A binder for this site has to satisfy a chemically mixed surface, where arginine, lysine and aspartate lie among threonines, a methionine and aromatic rings. Covering nonpolar groups is generally favorable, but charged and polar groups need partners to replace the water they lose. The surface belongs to a BlaI/MecI/CopY family transcriptional regulator from Arachnia, and the design is a helical minibinder of 65 residues. All structures and binding effects described here are computed, and none is measured.

Target sequence: MVSRGELEQQVMVLLWRAGEPLTVAEVQELLARDRDLAYTTVMTVLDRLAKKGLARRERRGRAWCYEPADPQSVVLAREMADLLRDVPAEVRDEALRLLVESLSSSSSVP

Starting binder, the first baseline: NKISKKEAEESRSKISKALAAYLNVLEQAMVANGMSKEDAQDTVSDMYHNAMDELDPILEALMAQ

Predicted complex (target, then binder):
């Protein structure tokens, strides 16, 4: 199981959904729906994501902007691979087949 | 003495949080003294990243010893 902080995951979802780089202030504003966090707190979360390689930052004027380092699908695939790292191949392959079938079935709501 | 990757990450996190708490107070003081919110945010961001850029090589060196 790959562990992530809830706040870090919430921020990554915001970055993936944005479709464009976001400043610290923009992330702070988007988080404000659920959480009233200081600017400097949001800044540390984004810095930590960048240090981990989950986000990359660039300077625009005096402001830092952040965007995901990889598409969400790539990160999800990586996390699933880590979860399955020590699982025997036959168990892994059957689990993946069942997962795909489950996702197809859930989409057949009338 | 050598520190683990986990110890370095924990130290970085503690220092980052302490610095952010200090800079939050400083940001508010700058705005109260007439600086625009945007300029105060830019200033504390510069101070934060300059400090962390100095800290990170030190932590890397401690892991390598």
């Amino acid at each position: 199981m790959v562990s992530r902080g809830e706040l870090e995951q919430q921020v990554m979802v915001l970055l993936w959904r944005a479709g464009e780089p976001l400043t610290v202030a923009e992330v702070q504003e988007l988080l404000a729906r659920d959480r009233d966090l200081a600017y400097t707190t949001v800044m540390t979360v984004l810095d930590r994501l960048a240090k981990k390689g989950l986000a990359r930052r660039e300077r625009r004027g005096r402001a830092w902007c952040y965007e995901p380092a990889d598409p969400q699908s790539v990160v999800l695939a990586r996390e699933m691979a880590d979860l399955l790292r020590d699982v025997p191949a036959e168990v892994r392959d059957e689990a993946l087949r069942l997962l795909v079938e489950s996702l197809s079935s859930s989409s057949s709501v009338p | 003495n050598k520190i683990s990757k986990k110890e370095a990450e924990e130290s970085r996190s503690k220092i980052s949080k302490a610095l952010a708490a200090y800079l939050n107070v400083l940001e508010q003081a700058m705005v109260a003294n007439g600086m625009s919110k945007e300029d105060a945010q830019d200033t504390v961001s510069d101070m934060y990243h300059n400090a962390m850029d100095e800290l990170d090589p030190i932590l890397e060196a401690l892991m390598a010893q």

The first variant is D46R, in the binder's second helix, where Asp46 forms salt bridges with the target's Arg59 and Arg62. Predicted binding is greatly reduced, and no reliable bound arrangement emerges. Reversing the charge probably turns attraction to the two arginines into repulsion.

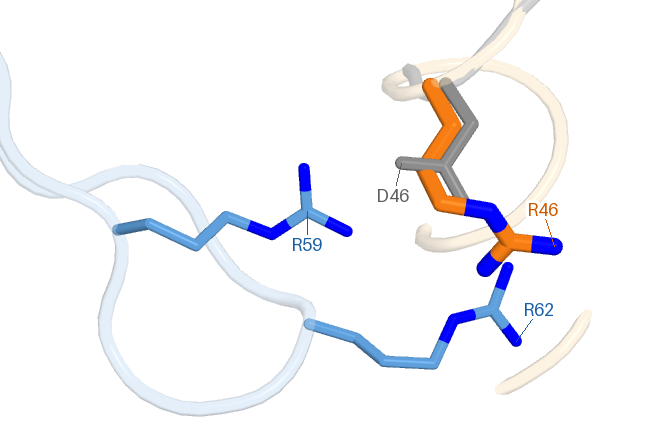
D46R overlaid on the baseline pose, with the old side chain in gray, the new one in orange, and target Arg59 and Arg62 in blue. Each close-up shows one of several predicted models, with close polar atoms joined by dashes; the description keeps to bonds found in a majority of the models.

Y48F removes the hydroxyl from binder Tyr48, which lies against target Met43, Thr44 and Asp47 and hydrogen bonds to that aspartate. The variant is predicted to bind more weakly. Phe48 keeps the packing but cannot make the hydrogen bond, a likely cause of the decline. Other contacts shift too: binder Asp39 replaces Asp46 as the salt-bridge partner of target Arg62, binder His49 meets target Met43, and binder Lys17 comes near the similarly charged target Arg48.

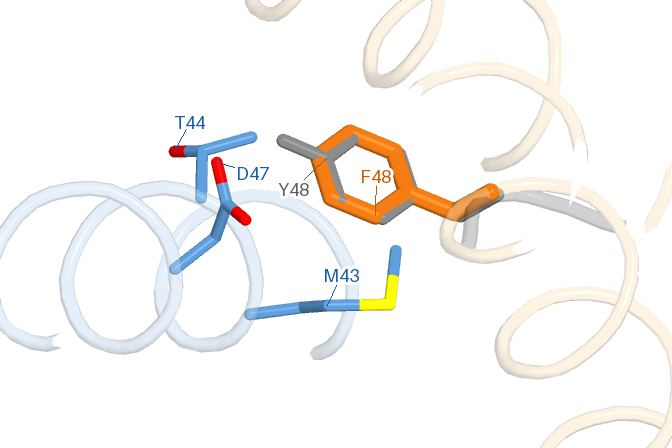
Y48F with target Met43, Thr44 and Asp47.

In the first helix, S16R puts a long, positive side chain in place of binder Ser16, which only grazes target Thr44. The result is far inferior by the score, and the binder cannot be placed with confidence. Arginine may be poorly suited to a spot so near the target's own positive residues.

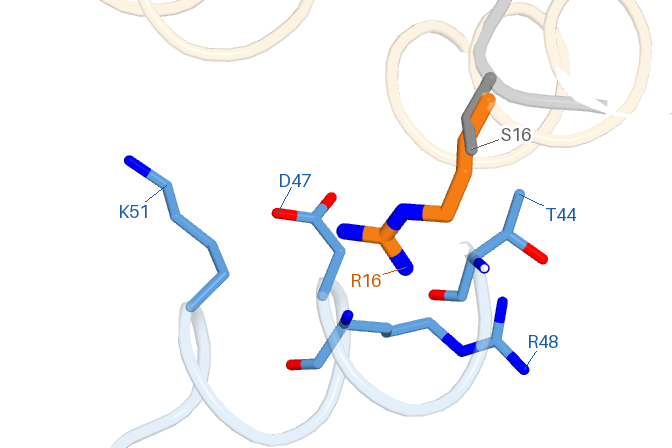
S16R overlaid on the baseline pose, with target Thr44, Asp47, Arg48 and Lys51.

L23H changes binder Leu23, a first-helix residue in marginal contact with target Thr40. Predicted binding is sharply reduced, with no dependable model of the complex. So light a contact hardly explains the loss, although leucine may support the packing of the binder's own helices in a way that a polar ring cannot.

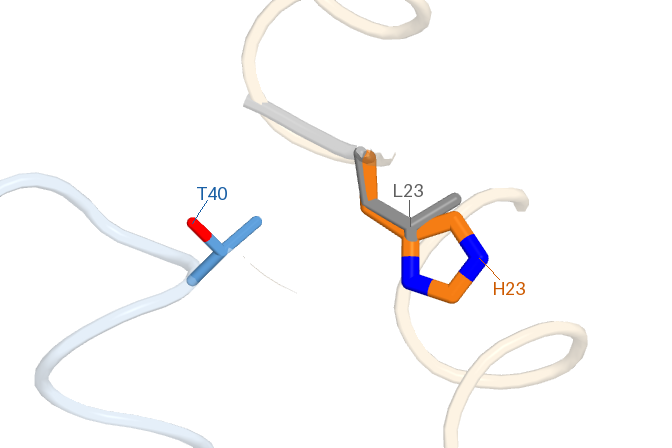
L23H overlaid on the baseline pose, beside target Thr40.

D53N swaps an acid for its neutral amide at binder Asp53, which just reaches target Arg57 from the second helix. This variant is predicted to bind much more weakly, and its position on the target is uncertain. Since the two side chains are nearly the same size, the likely loss is electrostatic attraction to Arg57, which can act without close contact.

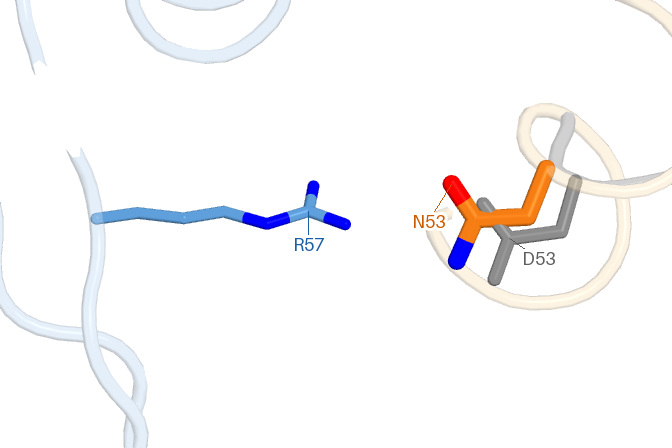
D53N overlaid on the baseline pose, beside target Arg57.

E10K reverses the charge of binder Glu10, a first-helix residue with no persistent target contact. Predicted binding is improved, and this variant becomes the baseline. Lys10 has no steady partner on the target either, but binder Asn24 now rests against target Thr40. The contacts offer no direct explanation; an altered charge balance along the helix may affect how the binder sits.

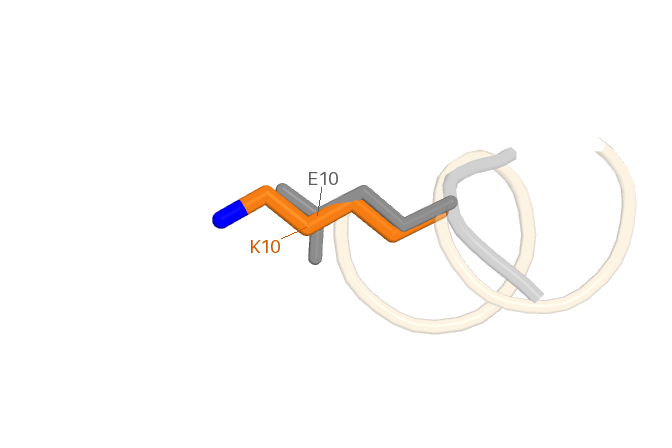
E10K, with no target residue near enough to be drawn.

With E10K carried forward, A20M lengthens binder Ala20, which sits against target Thr40 and hydrogen bonds to it through the backbone. The variant is far inferior by the score and yields no trustworthy bound structure. The first helix probably approaches the target too closely here to leave room for methionine.

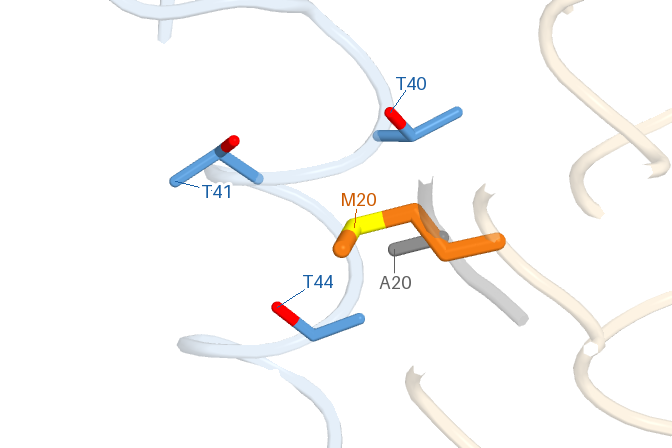
A20M with target Thr40, Thr41 and Thr44.

A20V places a short, branched side chain at the same contact between binder Ala20 and target Thr40. Predicted binding is greatly reduced. Val20 still touches Thr40, and binder Asn24 gains a hydrogen bond to it, but the backbone hydrogen bond at position 20 is gone. Binder Val44 also leaves target Tyr39, and binder His49 loses its hydrogen bond to target Arg57. Even modest added bulk seems to shift contacts across the interface.

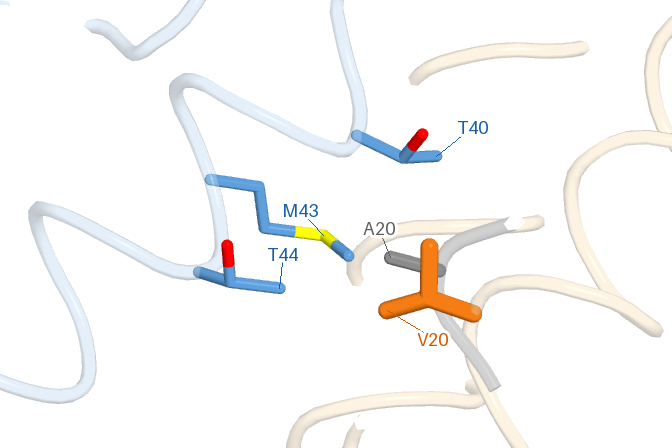
A20V with target Thr40, Met43 and Thr44.

Y48N substitutes a small amide for binder Tyr48, whose ring covers target Met43, Thr44 and Asp47 and whose hydroxyl bonds to Asp47. Much weaker binding is predicted, without a well-defined complex. Asparagine can form hydrogen bonds, but it probably lacks both the reach and the surface of tyrosine. Together with the milder loss from Y48F, this suggests that ring and hydroxyl each contribute.

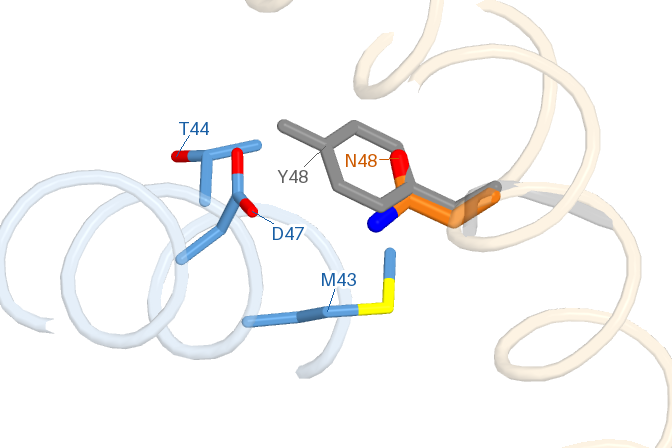
Y48N overlaid on the baseline pose, with target Met43, Thr44 and Asp47.

S45I introduces a hydrophobic side chain at binder Ser45, in the second helix, which brushes target Tyr39, Met43 and Trp64. By the score it is far inferior, and the binder finds no convincing placement. Although these neighbors are largely nonpolar, the space among them may be too tight for a branched isoleucine.

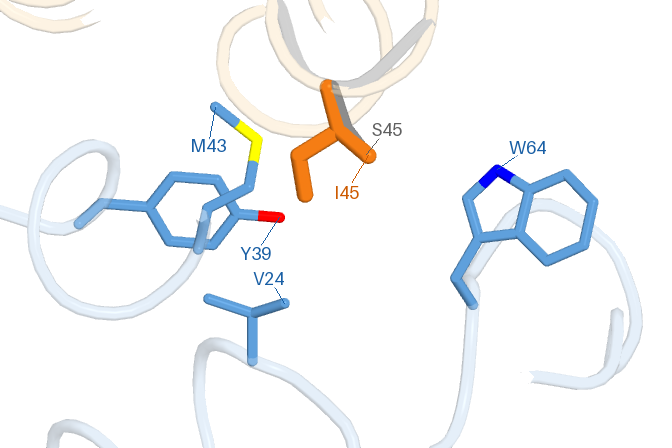
S45I overlaid on the baseline pose, with target Val24, Tyr39, Met43 and Trp64.

L23Q puts a flexible amide in place of binder Leu23, at the fringe of target Thr40. The variant is predicted to bind far more weakly, and its bound geometry is unresolved. Histidine and glutamine differ in shape but are both more polar than leucine, so the position probably needs nonpolar character.

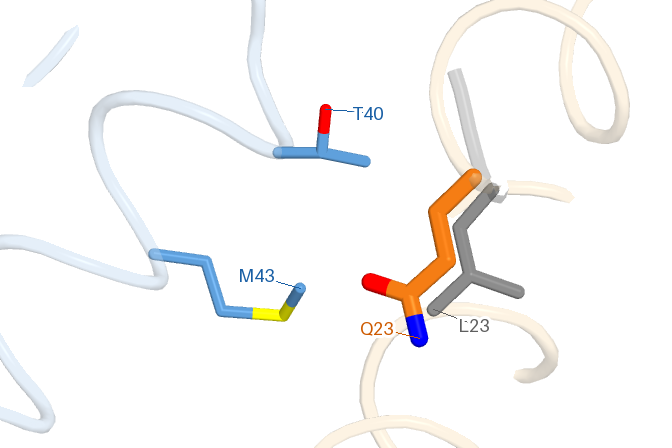
L23Q overlaid on the baseline pose, with target Thr40 and Met43.

A20K brings a flexible, charged side chain to binder Ala20, where the helix packs and hydrogen bonds against target Thr40. Predicted binding is severely reduced, leaving no reliable contacts to inspect. Burying a charge may add a penalty, but the simplest reading of methionine, valine and lysine together is that all are too large.

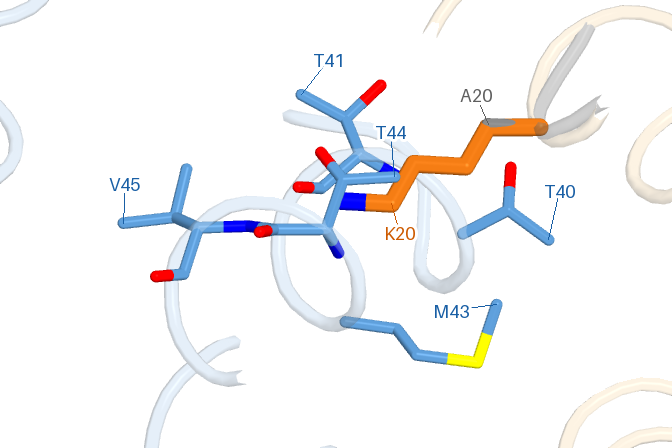
A20K overlaid on the baseline pose, with target Thr40, Thr41, Met43, Thr44 and Val45.

Q41A shortens binder Gln41, which leans on target Tyr39 from the second helix. The outcome is far inferior by the score. Ala41 still touches Tyr39, so the contacts do not account for a drop this large. One possibility is that a methyl group covers much less of the ring than glutamine does.

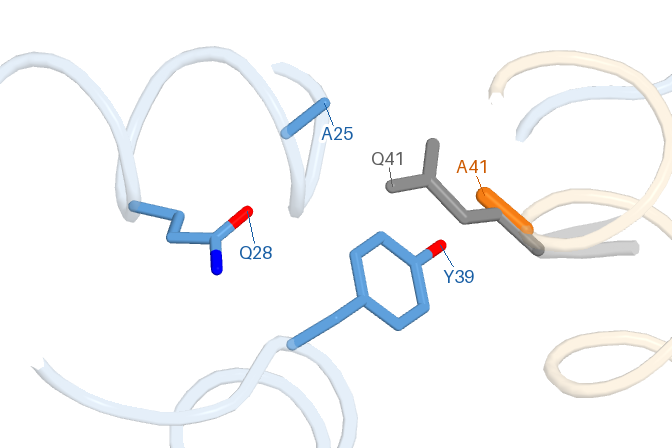
Q41A with target Ala25, Gln28 and Tyr39.

H49D places an acid at binder His49, which in this baseline hydrogen bonds to target Arg57 and Tyr66 and lies against Arg57 and Trp64. Predicted binding is greatly reduced, and the complex cannot be modelled with confidence. Aspartate could in principle pair with Arg57, but it lacks a ring to set against Trp64 and may be repelled by the target's nearby Asp47.

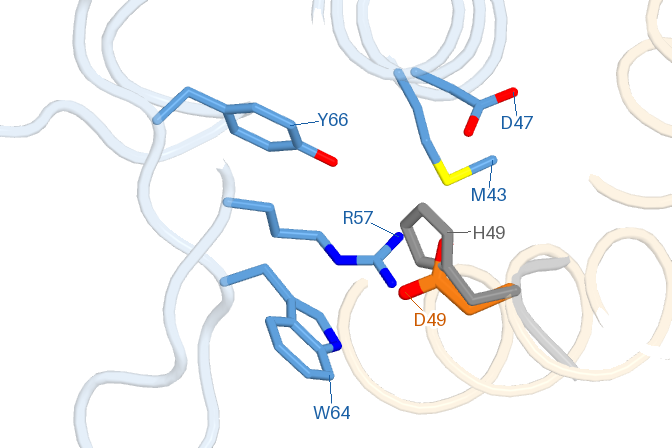
H49D overlaid on the baseline pose, with target Met43, Asp47, Arg57, Trp64 and Tyr66.

E27A trims binder Glu27, a first-helix residue that skims target Tyr39 and Thr40. The variant is predicted to bind much more weakly. Ala27 makes no lasting contact with the target, but losing such faint contacts is a poor explanation. Longer-range attraction between the glutamate and the target's positive groups may be involved.

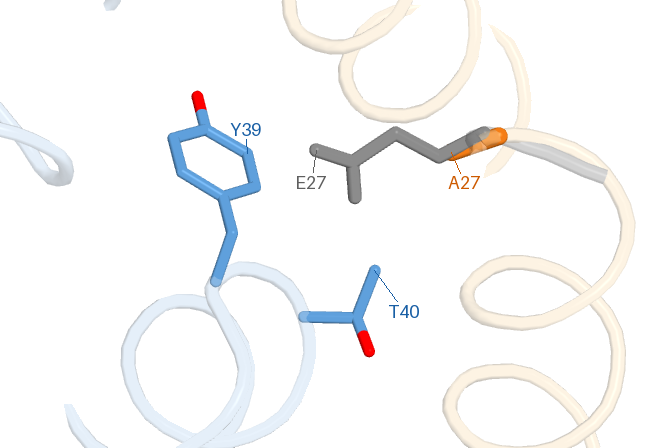
E27A with target Tyr39 and Thr40.

D42L exchanges an acid for a hydrophobic residue at binder Asp42, which rests against target Arg62 from the second helix. Tighter binding is predicted, and the baseline becomes E10K+D42L. Leu42 keeps the contact with Arg62 and extends it to target Ala63 in the same loop. The aspartate offers packing there without a salt bridge, so leucine plausibly makes a better match to the arginine's hydrocarbon stem and the alanine's methyl group. Binder Asp46 still pairs with the arginine's charge.

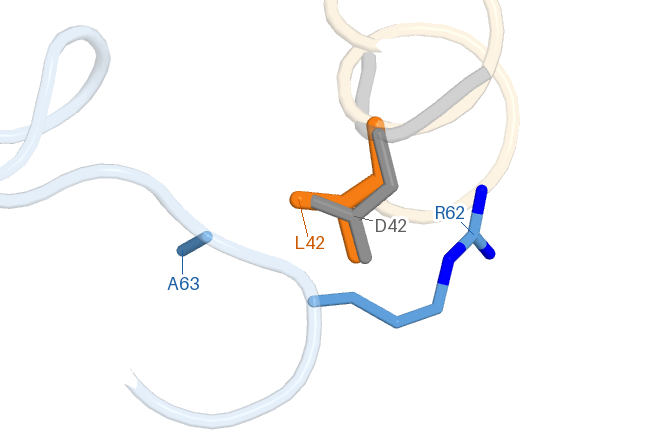
D42L with target Arg62 and Ala63.

S16R is now made on E10K+D42L, in which binder Ser16 still only grazes target Thr44. Predicted binding is reduced, though less steeply than when this mutation is made on the starting design. Arg16 packs against Thr44 but lies near target Arg4 and Arg48, which supports charge repulsion as the cause. In addition, binder Ala20 loses its packing against target Thr40, and binder Asp53 loses the salt bridge it makes to target Arg57 in this baseline.

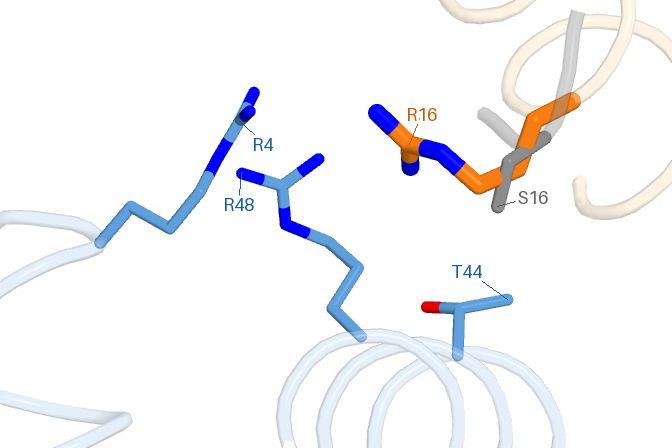
S16R with target Arg4, Thr44 and Arg48.

R12W puts a large aromatic ring at binder Arg12, in the first helix. The arginine forms a salt bridge with target Asp47 and lies against target Lys51 despite their like charges. Predicted binding is essentially unchanged, so the baseline keeps Arg12. Trp12 contacts target Asp47, Arg48 and Lys51, while packing is lost between binder Ala20 and target Thr40 and between binder His49 and target Arg57. Broader contact and relief of repulsion may roughly offset these losses and that of the salt bridge.

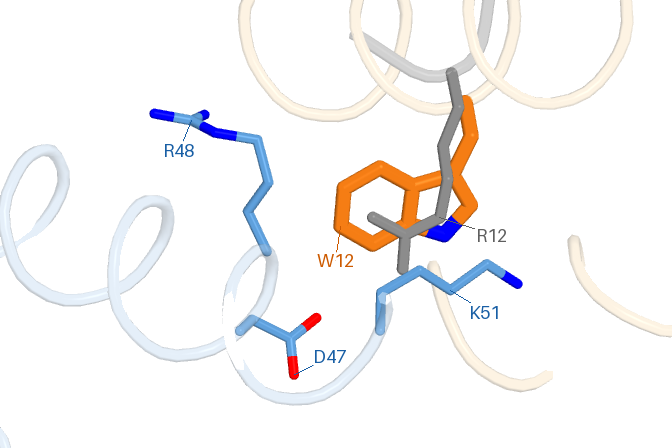
R12W with target Asp47, Arg48 and Lys51.

The best design overall is E10K+D42L. It is far superior to the starting binder by the score, and its interface is predicted with confidence.

Final sequence: NKISKKEAEKSRSKISKALAAYLNVLEQAMVANGMSKEDAQLTVSDMYHNAMDELDPILEALMAQ

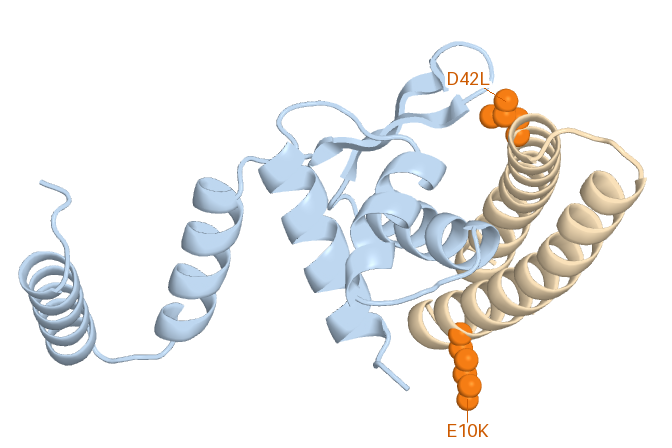
The whole final complex, with the target in pale blue, the binder in pale orange, and the side chains changed by E10K+D42L as orange spheres.

For this target, the predictions favor a second helix that presents acids to the positive side chains. Binder Asp46 pairs with target Arg59 and Arg62, Asp53 with target Arg57, and Asp56 with target Lys51. Reversing the first charge or neutralizing the second is very costly, while the third is untested. Being near an arginine does not by itself call for an acid, however. Binder position 42 does better with leucine against target Arg62 and Ala63, and position 49 does far better with histidine than with aspartate against target Arg57 and Trp64.

Along the target helix that carries Thr40, the predictions favor a close fit. The binder is best served by tyrosine at 48, with its ring on target Met43 and Thr44 and its hydroxyl on target Asp47, by glutamine at 41 against target Tyr39, and by the small Ala20 and Ser45. Binder Leu23 and Glu27 are worth keeping despite their slight contacts, lysine is preferred to glutamate at 10, and position 12 accepts either arginine or tryptophan. The binder changes to avoid are added bulk at 20 or 45, polar replacements at 23, truncation to alanine at 27 or 41, loss of the ring or hydroxyl at 48, and arginine at 16 or 46, where it faces the target's own positive charges.